Q: The target is an HTH-like domain-containing protein from Bacillota, with this sequence: MLKKTRRDRKEAVLSQIQNETNYLAIQETHDETGCPISELCVFAGIPRSSYYKWLNRKESKNELFNGQLLPLIKEAYEEKNGILGYRQMTIKLNRENAFHVNQKRIYRLMQILGLTI

The starting binder is an antibody Fv, numbered sequentially along each chain: VH: EVQLVESGGGLVQPGRSLRLSCTASGFTFSKFWMSWVRQAPGKGLEWVAEIRSKPNSYHTEYAESVKGRFTISRDDSKSIVYLQMNSLRTEDTALYYCTRTLTFLQLMPPPSPDYKDVWGKGTTVTVSS VL: DIQMTQSPSSVSASVGDRVTITCRASQSISYYLNWYQQKPGKAPKLLIYAADDLESGVPSRFSGSGSGTDFTLTISSLQPEDFASYFCQQFYSAPYTFGGGTKVEME

Backbone model:
């Protein structure tokens, strides 16, 4: 039973990739296990170039999302006369708006805006 | 139990007015942008108007076909969005849906269950001589 | 205003067929496009948001692709419940216009 745990786990994870959205499953498996993207692509029968094309598209959407958050952060910061830290900013934005953003994203965006010290 | 219930439709002569109401329940209404979408009998969907939330200064937008005649408003304390329709025309005849607007920000990080697409059943407006 | 040109206006298909519906914007709308399904007598239902992301509970036979001006909704293997009308809508800028719709009918 224990002798098969690593191989059985890898096979179960890779089978899950085949049963779900392939690109997202590849990314999540890489992030969770450290398995190389190239090996995951070969297993899934997906060209490595196709995976990276999808990844660049996902990052483009992430950049659009961030771009829509920046004005909200800037406006909230000015409303509070520059007294909000990133934790309080995150709480304020999530409380006042119909979305949920994590502190790590808010911290990074406030750094980009030059609002953290 | 997220719900949107429209009311106030009916039969009216051209040039007259109607006020539609949409009552929301099961969610924090004040956080969301609200919209009206209409569908003429046997036709496609037409976006009509939107009203944004308080953090967006209750900003409103209108389709060109209704601008100047229709006014969208909201009462966050009652969880109601309104559509005041003045100077009605026969081409305004449609089923009017109330909908909770989802923006790119609500959809792109893994959305909370609270941010699902929601439409009412609609209320019928007939403008006829 | 951004015009959304949807084609075809109707398609006759059988269960198991692959169905493809296209939507073209008169200017770039990036990924700001939703796809809706509407059955007779019912309100529209969101299927795909942001061009290619499936709404919760939507079957994986539905997929979306595209960005900029050209967008596609694909049903990989049509099921009996998929006979309905389909609409794209841009939400890049107001007025948030819909495409003219595509009616998918049983052959």
């Amino acid at each position: 039973m224990l002798k098969k745990t690593r191989r059985d786990r890898k096979e179960a994870v890779l089978s899950q990739i085949q049963n779900e959205t392939n690109y997202l499953a590849i990314q999540e498996t890489h992030d969770e296990t450290g398995c190389p993207i190239s090996e995951l692509c070969v297993f899934a029968g997906i060209p490595r170039s196709s995976y990276y094309k999808w990844l660049n598209r996902k990052e483009s959407k992430n950049e659009l999302f961030n771009g829509q958050l920046l004005p909200l952060i800037k406006e909230a910061y000015e409303e509070k006369n520059g007294i909000l830290g990133y934790r309080q900013m995150t709480i304020k934005l999530n409380r006042e708006n119909a979305f949920h953003v994590n502190q790590k994203r808010i911290y990074r965006l406030m750094q980009i805006l030059g609002l953290t010290i | 139990e997220v719900q949107l219930v429209e009311s106030g439709g009916g039969l009216v002569q051209p040039g007259r007015s109607l006020r539609l109401s949409c009552t929301a329940s099961g969610f924090t209404f004040s956080k969301f942008w609200m919209s009206w979408v209409r569908q003429a009998p046997g036709k496609g969907l037409e976006w009509v108007a939107e009203i944004r939330s308080k953090p967006n200064s209750y900003h409103t937008e209108y389709a060109e076909s209704v601008k100047g005649r229709f006014t969208i408003s909201r009462d966050d304390s009652k969880s109601i969005v309104y559509l005041q329709m003045n100077s009605l025309r026969t081409e305004d005849t449609a089923l009017y849906y109330c909908t909770r607007t989802l923006t790119f920000l609500q959809l792109m990080p893994p959305p909370s269950p609270d941010y699902k697409d929601v439409w009412g059943k609609g209320t019928t407006v007939t403008v006829s001589s | 205003d951004i015009q959304m040109t949807q084609s075809p206006s109707s398609v006759s298909a059988s269960v198991g067929d692959r169905v493809t519906i296209t939507c073209r914007a008169s200017q770039s709308i990036s990924y700001y496009l939703n796809w809706y399904q509407q059955k007779p007598g019912k309100a529209p239902k969101l299927l795909i948001y942001a061009a290619d992301d499936l709404e919760s509970g939507v079957p994986s036979r539905f997929s979306g692709s595209g960005s900029g001006t050209d967008f596609t909704l694909t049903i990989s293997s049509l099921q009996p419940e998929d006979f309905a009308s389909y609409f794209c809508q841009q939400f890049y800028s107001a007025p948030y216009t819909f495409g003219g719709g595509t009616k998918v009918e049983m052959e």

Where does it sit?

A: On a helical face of the target bearing Lys61, Leu64, Phe65 and Gln68, and on the loop from Asn97 to His100. Heavy-chain CDR-H3 spans both, while the light chain gathers around target Lys61. All structures and binding outcomes here are predicted rather than measured.

Q: The first design swaps heavy-chain lysine 31 to leucine, glutamine 106 to glutamate and proline 109 to asparagine. Is it a poorer binder?

A: No, it is predicted to bind far better. In CDR-H1, Leu31 loses lysine's hydrogen bond to the target Asn94 backbone but adds packing against Glu96. In CDR-H3, Glu106 still touches target Ala98, without the old hydrogen bond. Where proline only grazed target His100, Asn109 forms a backbone-to-backbone hydrogen bond and also meets Phe65. Heavy-chain Pro111 replaces Tyr115 against the target loop.

Removing proline frees a backbone NH, which may help, though no swap is tested alone. All three carry forward into the parent, meaning the best design so far.

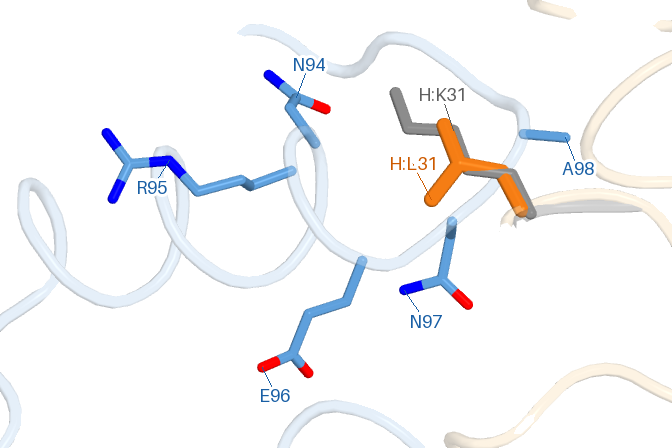
Heavy-chain lysine 31 to leucine, with the old side chain gray, the new one orange and target Asn94 through Ala98 blue. Only one of the repeated predictions is pictured each time, with dashes for its possible hydrogen bonds; only those that persist from model to model count as bonds in the text.

Q: Swapping heavy-chain phenylalanine 104 to methionine, glutamate 106 to leucine and asparagine 109 to methionine leaves binding about equal. True or false?

A: False; predicted binding is worse. Phe104 in CDR-H3 lies against target Lys61, Leu64, Phe65 and Gln68, whereas methionine only skims that helix. Leu106 and Met109 both reach target Phe99, but the backbone bond to His100 disappears. The parent stays.

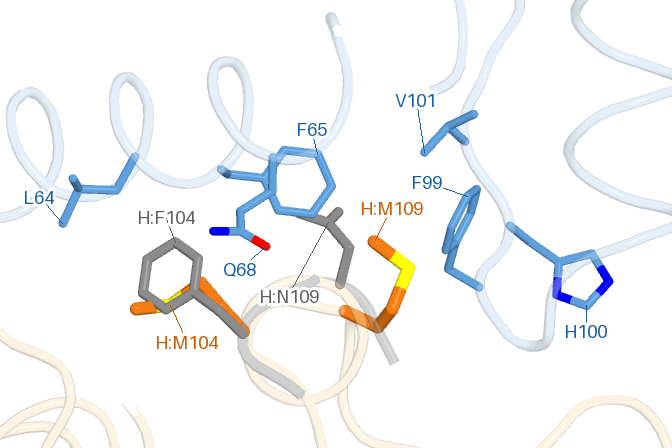
Heavy-chain asparagine 109 to methionine and phenylalanine 104 to methionine near target Phe65 and His100, with the old binder overlaid on the new pose.

Q: What do heavy-chain leucine 31 to phenylalanine and proline 110 to alanine, plus light-chain tyrosine 32 to leucine, do to the complex?

A: They weaken it in the prediction. Phe31 adds contact with target Arg95, and position 110 remains marginal. In CDR-L1, Leu32 touches target Leu64 but cannot make tyrosine's hydrogen bond to Gln68. That loss is a plausible cause, though the swaps cannot be separated.

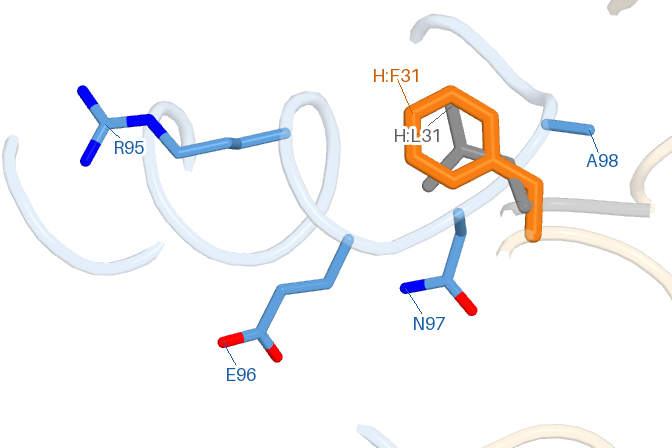
Heavy-chain leucine 31 to phenylalanine beside target Arg95 through Ala98.

Q: Take heavy-chain phenylalanine 104 to methionine alone: stronger or weaker?

A: Weaker, as modelled. Methionine just brushes target Phe65 and Gln68, and heavy-chain Pro111 loses target Phe99. A flexible chain seems a poor substitute for the ring's broad surface.

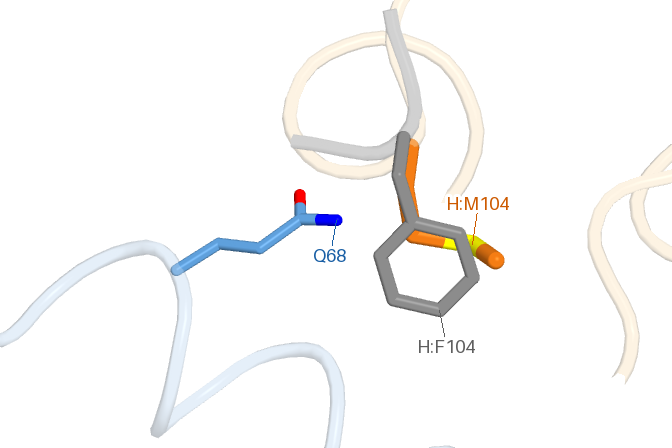
Heavy-chain phenylalanine 104 to methionine near target Gln68, with the old binder overlaid on the new pose.

Q: Would skipping light-chain alanine 50 to tryptophan mean missing a better binder?

A: No, predicted binding falls sharply. Ala50 in CDR-L2 sits against target Lys61 and hydrogen-bonds to it through the backbone. The design has no reliable placement on the target, so crowding by the large indole is only an inference.

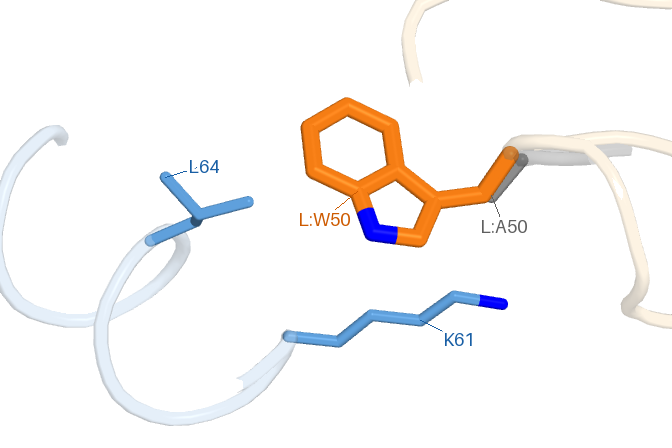
Light-chain alanine 50 to tryptophan, overlaid on the parent's pose near target Lys61 and Leu64.

Q: Does heavy-chain leucine 105 to tyrosine improve affinity?

A: No, computed affinity drops steeply. Leu105 in CDR-H3 nestles among target Phe65, Gln68 and Phe99, where helix meets loop. A longer ring with a polar tip may not fit there, but this design's binding position is uncertain.

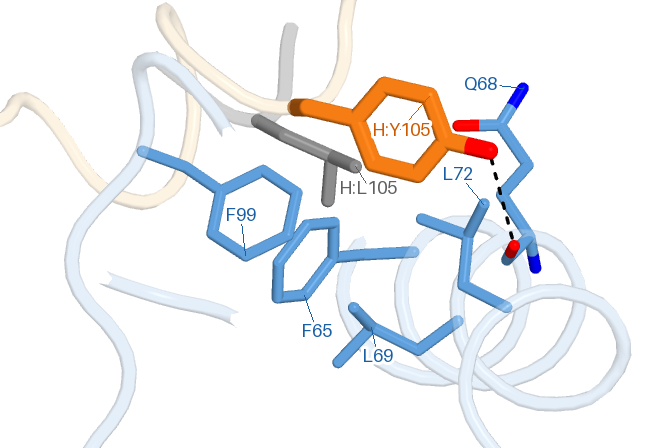
Heavy-chain leucine 105 to tyrosine among target Phe65, Leu69 and Phe99.

Q: Is a design with light-chain serine 30 to valine, tyrosine 31 to lysine and aspartate 53 to asparagine a poorer binder than the parent?

A: Yes, far poorer by prediction. In the parent, Ser30 grazes target Leu64, Tyr31 rests against Lys61 and Leu64, and Asp53 forms a salt bridge with Lys61. Removing a negative charge and adding a positive one near that lysine probably hurts, although no dependable structure emerges to show it.

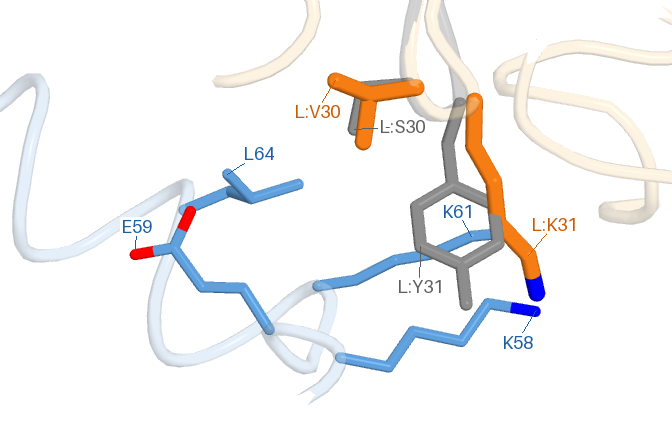
Light-chain tyrosine 31 to lysine and serine 30 to valine, overlaid on the parent's pose near target Lys61 and Leu64.

Q: True or false: heavy-chain phenylalanine 104 to tyrosine binds about as well as the parent?

A: False; it is expected to bind far worse. The ring keeps target Phe65 but loses Lys61, Leu64 and Gln68, and heavy-chain Met108 also loses target Lys61. The added hydroxyl may be hard to accommodate, displacing the ring.

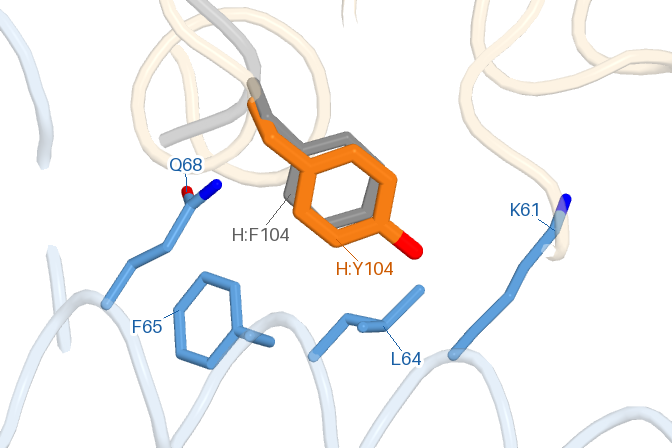
Heavy-chain phenylalanine 104 to tyrosine beside target Lys61, Leu64, Phe65 and Gln68.

Q: How does the complex respond to heavy-chain proline 55 to arginine, glutamate 106 to phenylalanine and asparagine 109 to valine?

A: It is predicted to weaken greatly. The parent's Pro55, in CDR-H2, touches target Glu96, while its Glu106 and Asn109 meet the target loop. Arginine could in principle pair with that target glutamate, but the design cannot be placed with confidence, leaving the cause unresolved.

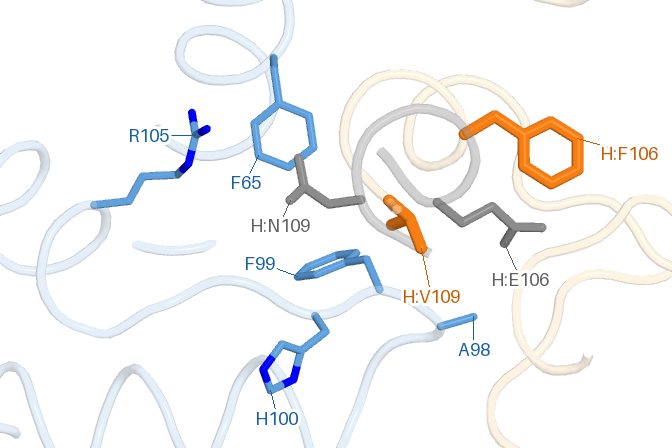
Heavy-chain asparagine 109 to valine and glutamate 106 to phenylalanine, overlaid on the parent's pose near target Ala98 through His100.

Q: Stronger or weaker with heavy-chain leucine 105 to isoleucine?

A: Much weaker in the model. Isoleucine keeps target Phe65, Gln68 and Phe99 and adds Leu69, while heavy-chain Met108 loses target Lys61. The contacts do not explain so large a drop; branching closer to the backbone might strain CDR-H3.

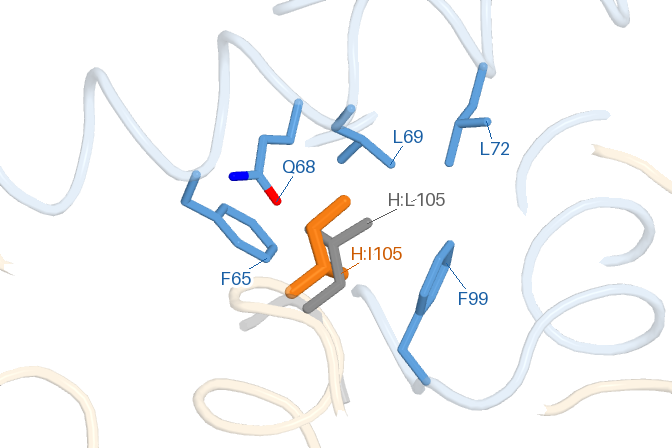
Heavy-chain leucine 105 to isoleucine among target Phe65, Gln68, Leu69 and Phe99.

Q: If I leave out heavy-chain phenylalanine 32 to methionine, do I miss a better binder?

A: Yes, it is predicted to bind better, and it becomes the parent. Phe32 in CDR-H1 touches target Ala98, whereas methionine makes no consistent target contact in this design. The contacts leave the gain unexplained.

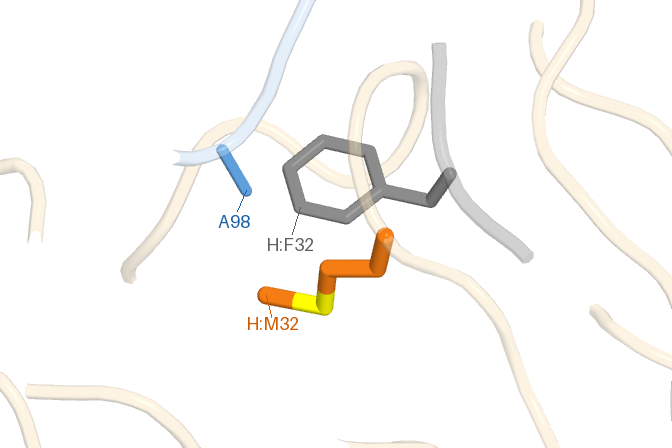
Heavy-chain phenylalanine 32 to methionine near target Ala98.

Q: Does affinity rise with heavy-chain methionine 108 to tyrosine?

A: No, predicted affinity falls a long way. Met108 in CDR-H3 reaches target Lys61 and Phe65, but tyrosine retains only Phe65. A rigid ring may follow this surface less well than flexible methionine.

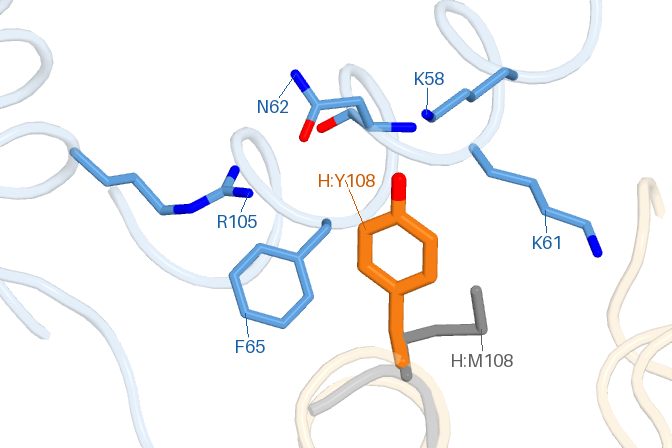
Heavy-chain methionine 108 to tyrosine near target Lys61 and Phe65.

Q: Do light-chain tyrosine 31 to lysine, tyrosine 32 to serine and aspartate 53 to asparagine make a poorer binder?

A: Yes, a much poorer one, as computed. The swaps remove side chains that pack against target Lys61, hydrogen-bond to Gln68 and pair with Lys61's charge, respectively. Asp53 also lies near target Glu20, but any relief of that repulsion appears insufficient. The new arrangement is too uncertain to interpret.

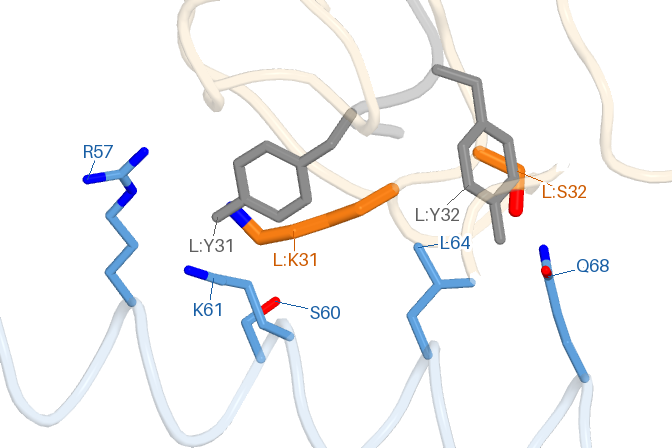
Light-chain tyrosine 31 to lysine and tyrosine 32 to serine near target Lys61, Leu64 and Gln68.

Q: Light-chain aspartate 52 to tryptophan leaves binding about the same. True or false?

A: False; modelled binding is far worse. Asp52 in CDR-L2 forms salt bridges with target Arg57 and Lys61. Tryptophan touches both but is neutral, suggesting that charge matters more here than added surface.

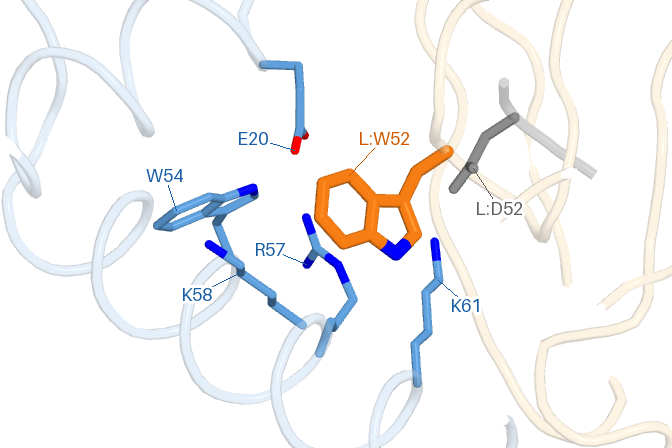
Light-chain aspartate 52 to tryptophan beside target Arg57 and Lys61.

Q: What does heavy-chain proline 111 to lysine do to the strength of the complex?

A: It is predicted to strengthen it, and the swap joins the parent. Lys111 in CDR-H3 keeps proline's packing against target Ala98 and Phe99. It adds hydrogen bonds to the backbones of target Asn94 and Asn97, plus a backbone-to-backbone bond with Ala98. Lysine offers an amino group and a backbone NH where proline has no donor, which likely outweighs light-chain Tyr31 losing target Leu64.

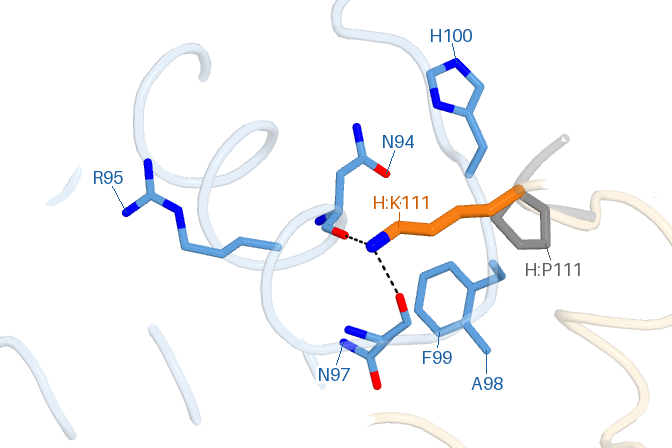
Heavy-chain proline 111 to lysine beside target Asn94, Asn97, Ala98 and Phe99.

Q: Would I miss a better binder by passing over heavy-chain glutamate 106 to methionine and asparagine 109 to leucine, with light-chain alanine 50 to tyrosine?

A: No, expected binding declines severely. In the parent these positions meet target Ala98, Phe65, His100 and Lys61, but the new design finds no convincing pose. Bulk at light-chain position 50 echoes the earlier tryptophan, though the heavy-chain swaps may contribute.

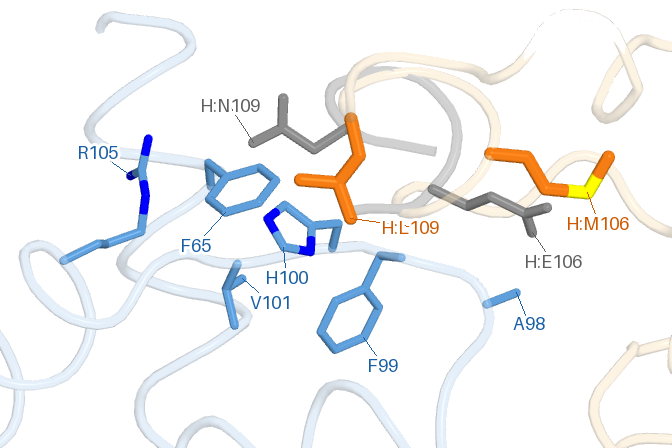
Heavy-chain asparagine 109 to leucine and glutamate 106 to methionine, overlaid on the parent's pose near target Ala98 through His100.

Q: Which word fits heavy-chain phenylalanine 104 to threonine: stronger or weaker?

A: Weaker, by a wide predicted margin. Threonine keeps only target Leu64 and is probably too small to cover the helix as phenylalanine does.

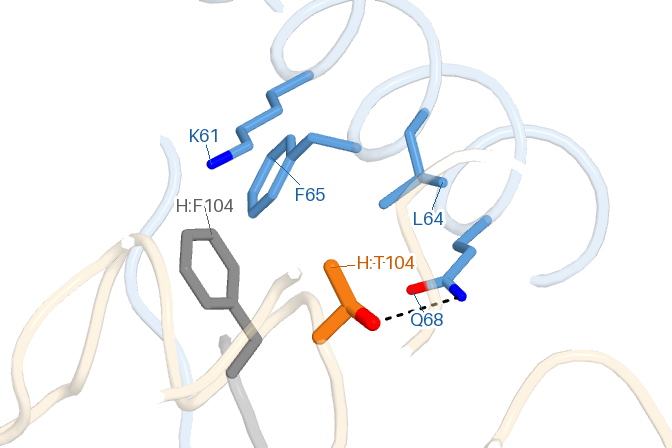
Heavy-chain phenylalanine 104 to threonine beside target Lys61, Leu64, Phe65 and Gln68.

Q: Which design comes out best overall?

A: The one combining heavy-chain lysine 31 to leucine, phenylalanine 32 to methionine, glutamine 106 to glutamate, proline 109 to asparagine and proline 111 to lysine. It is predicted to bind far better than the start, with a confidently modelled interface in which heavy-chain Met32 does touch target Ala98.

Its sequence is: VH: EVQLVESGGGLVQPGRSLRLSCTASGFTFSLMWMSWVRQAPGKGLEWVAEIRSKPNSYHTEYAESVKGRFTISRDDSKSIVYLQMNSLRTEDTALYYCTRTLTFLELMNPKSPDYKDVWGKGTTVTVSS VL: DIQMTQSPSSVSASVGDRVTITCRASQSISYYLNWYQQKPGKAPKLLIYAADDLESGVPSRFSGSGSGTDFTLTISSLQPEDFASYFCQQFYSAPYTFGGGTKVEME

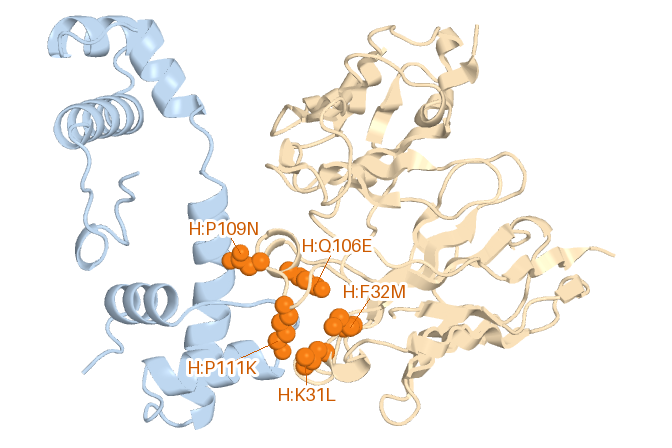
The whole final complex, with the target pale blue, the binder pale orange and side chains that differ from the start as orange spheres.

Q: What does this target want from a binder?

A: Against its helix, the predictions favor precisely shaped hydrophobic side chains: heavy-chain Phe104, Leu105 and Met108. Along its loop, they favor hydrogen bonds to the backbone, from heavy-chain Lys111 and probably Asn109. Heavy-chain Met32 helps for unclear reasons, while Leu31, Glu106 and Asn109 are supported only as a group.

Around target Lys61, they favor small light-chain Ala50 and acidic Asp52. Combined swaps also suggest keeping light-chain Tyr31, Tyr32 and Asp53. They disfavor bulky rings at light-chain position 50 or heavy-chain position 108, lost negative charge near target Lys61, and even conservative swaps at heavy-chain positions 104 and 105.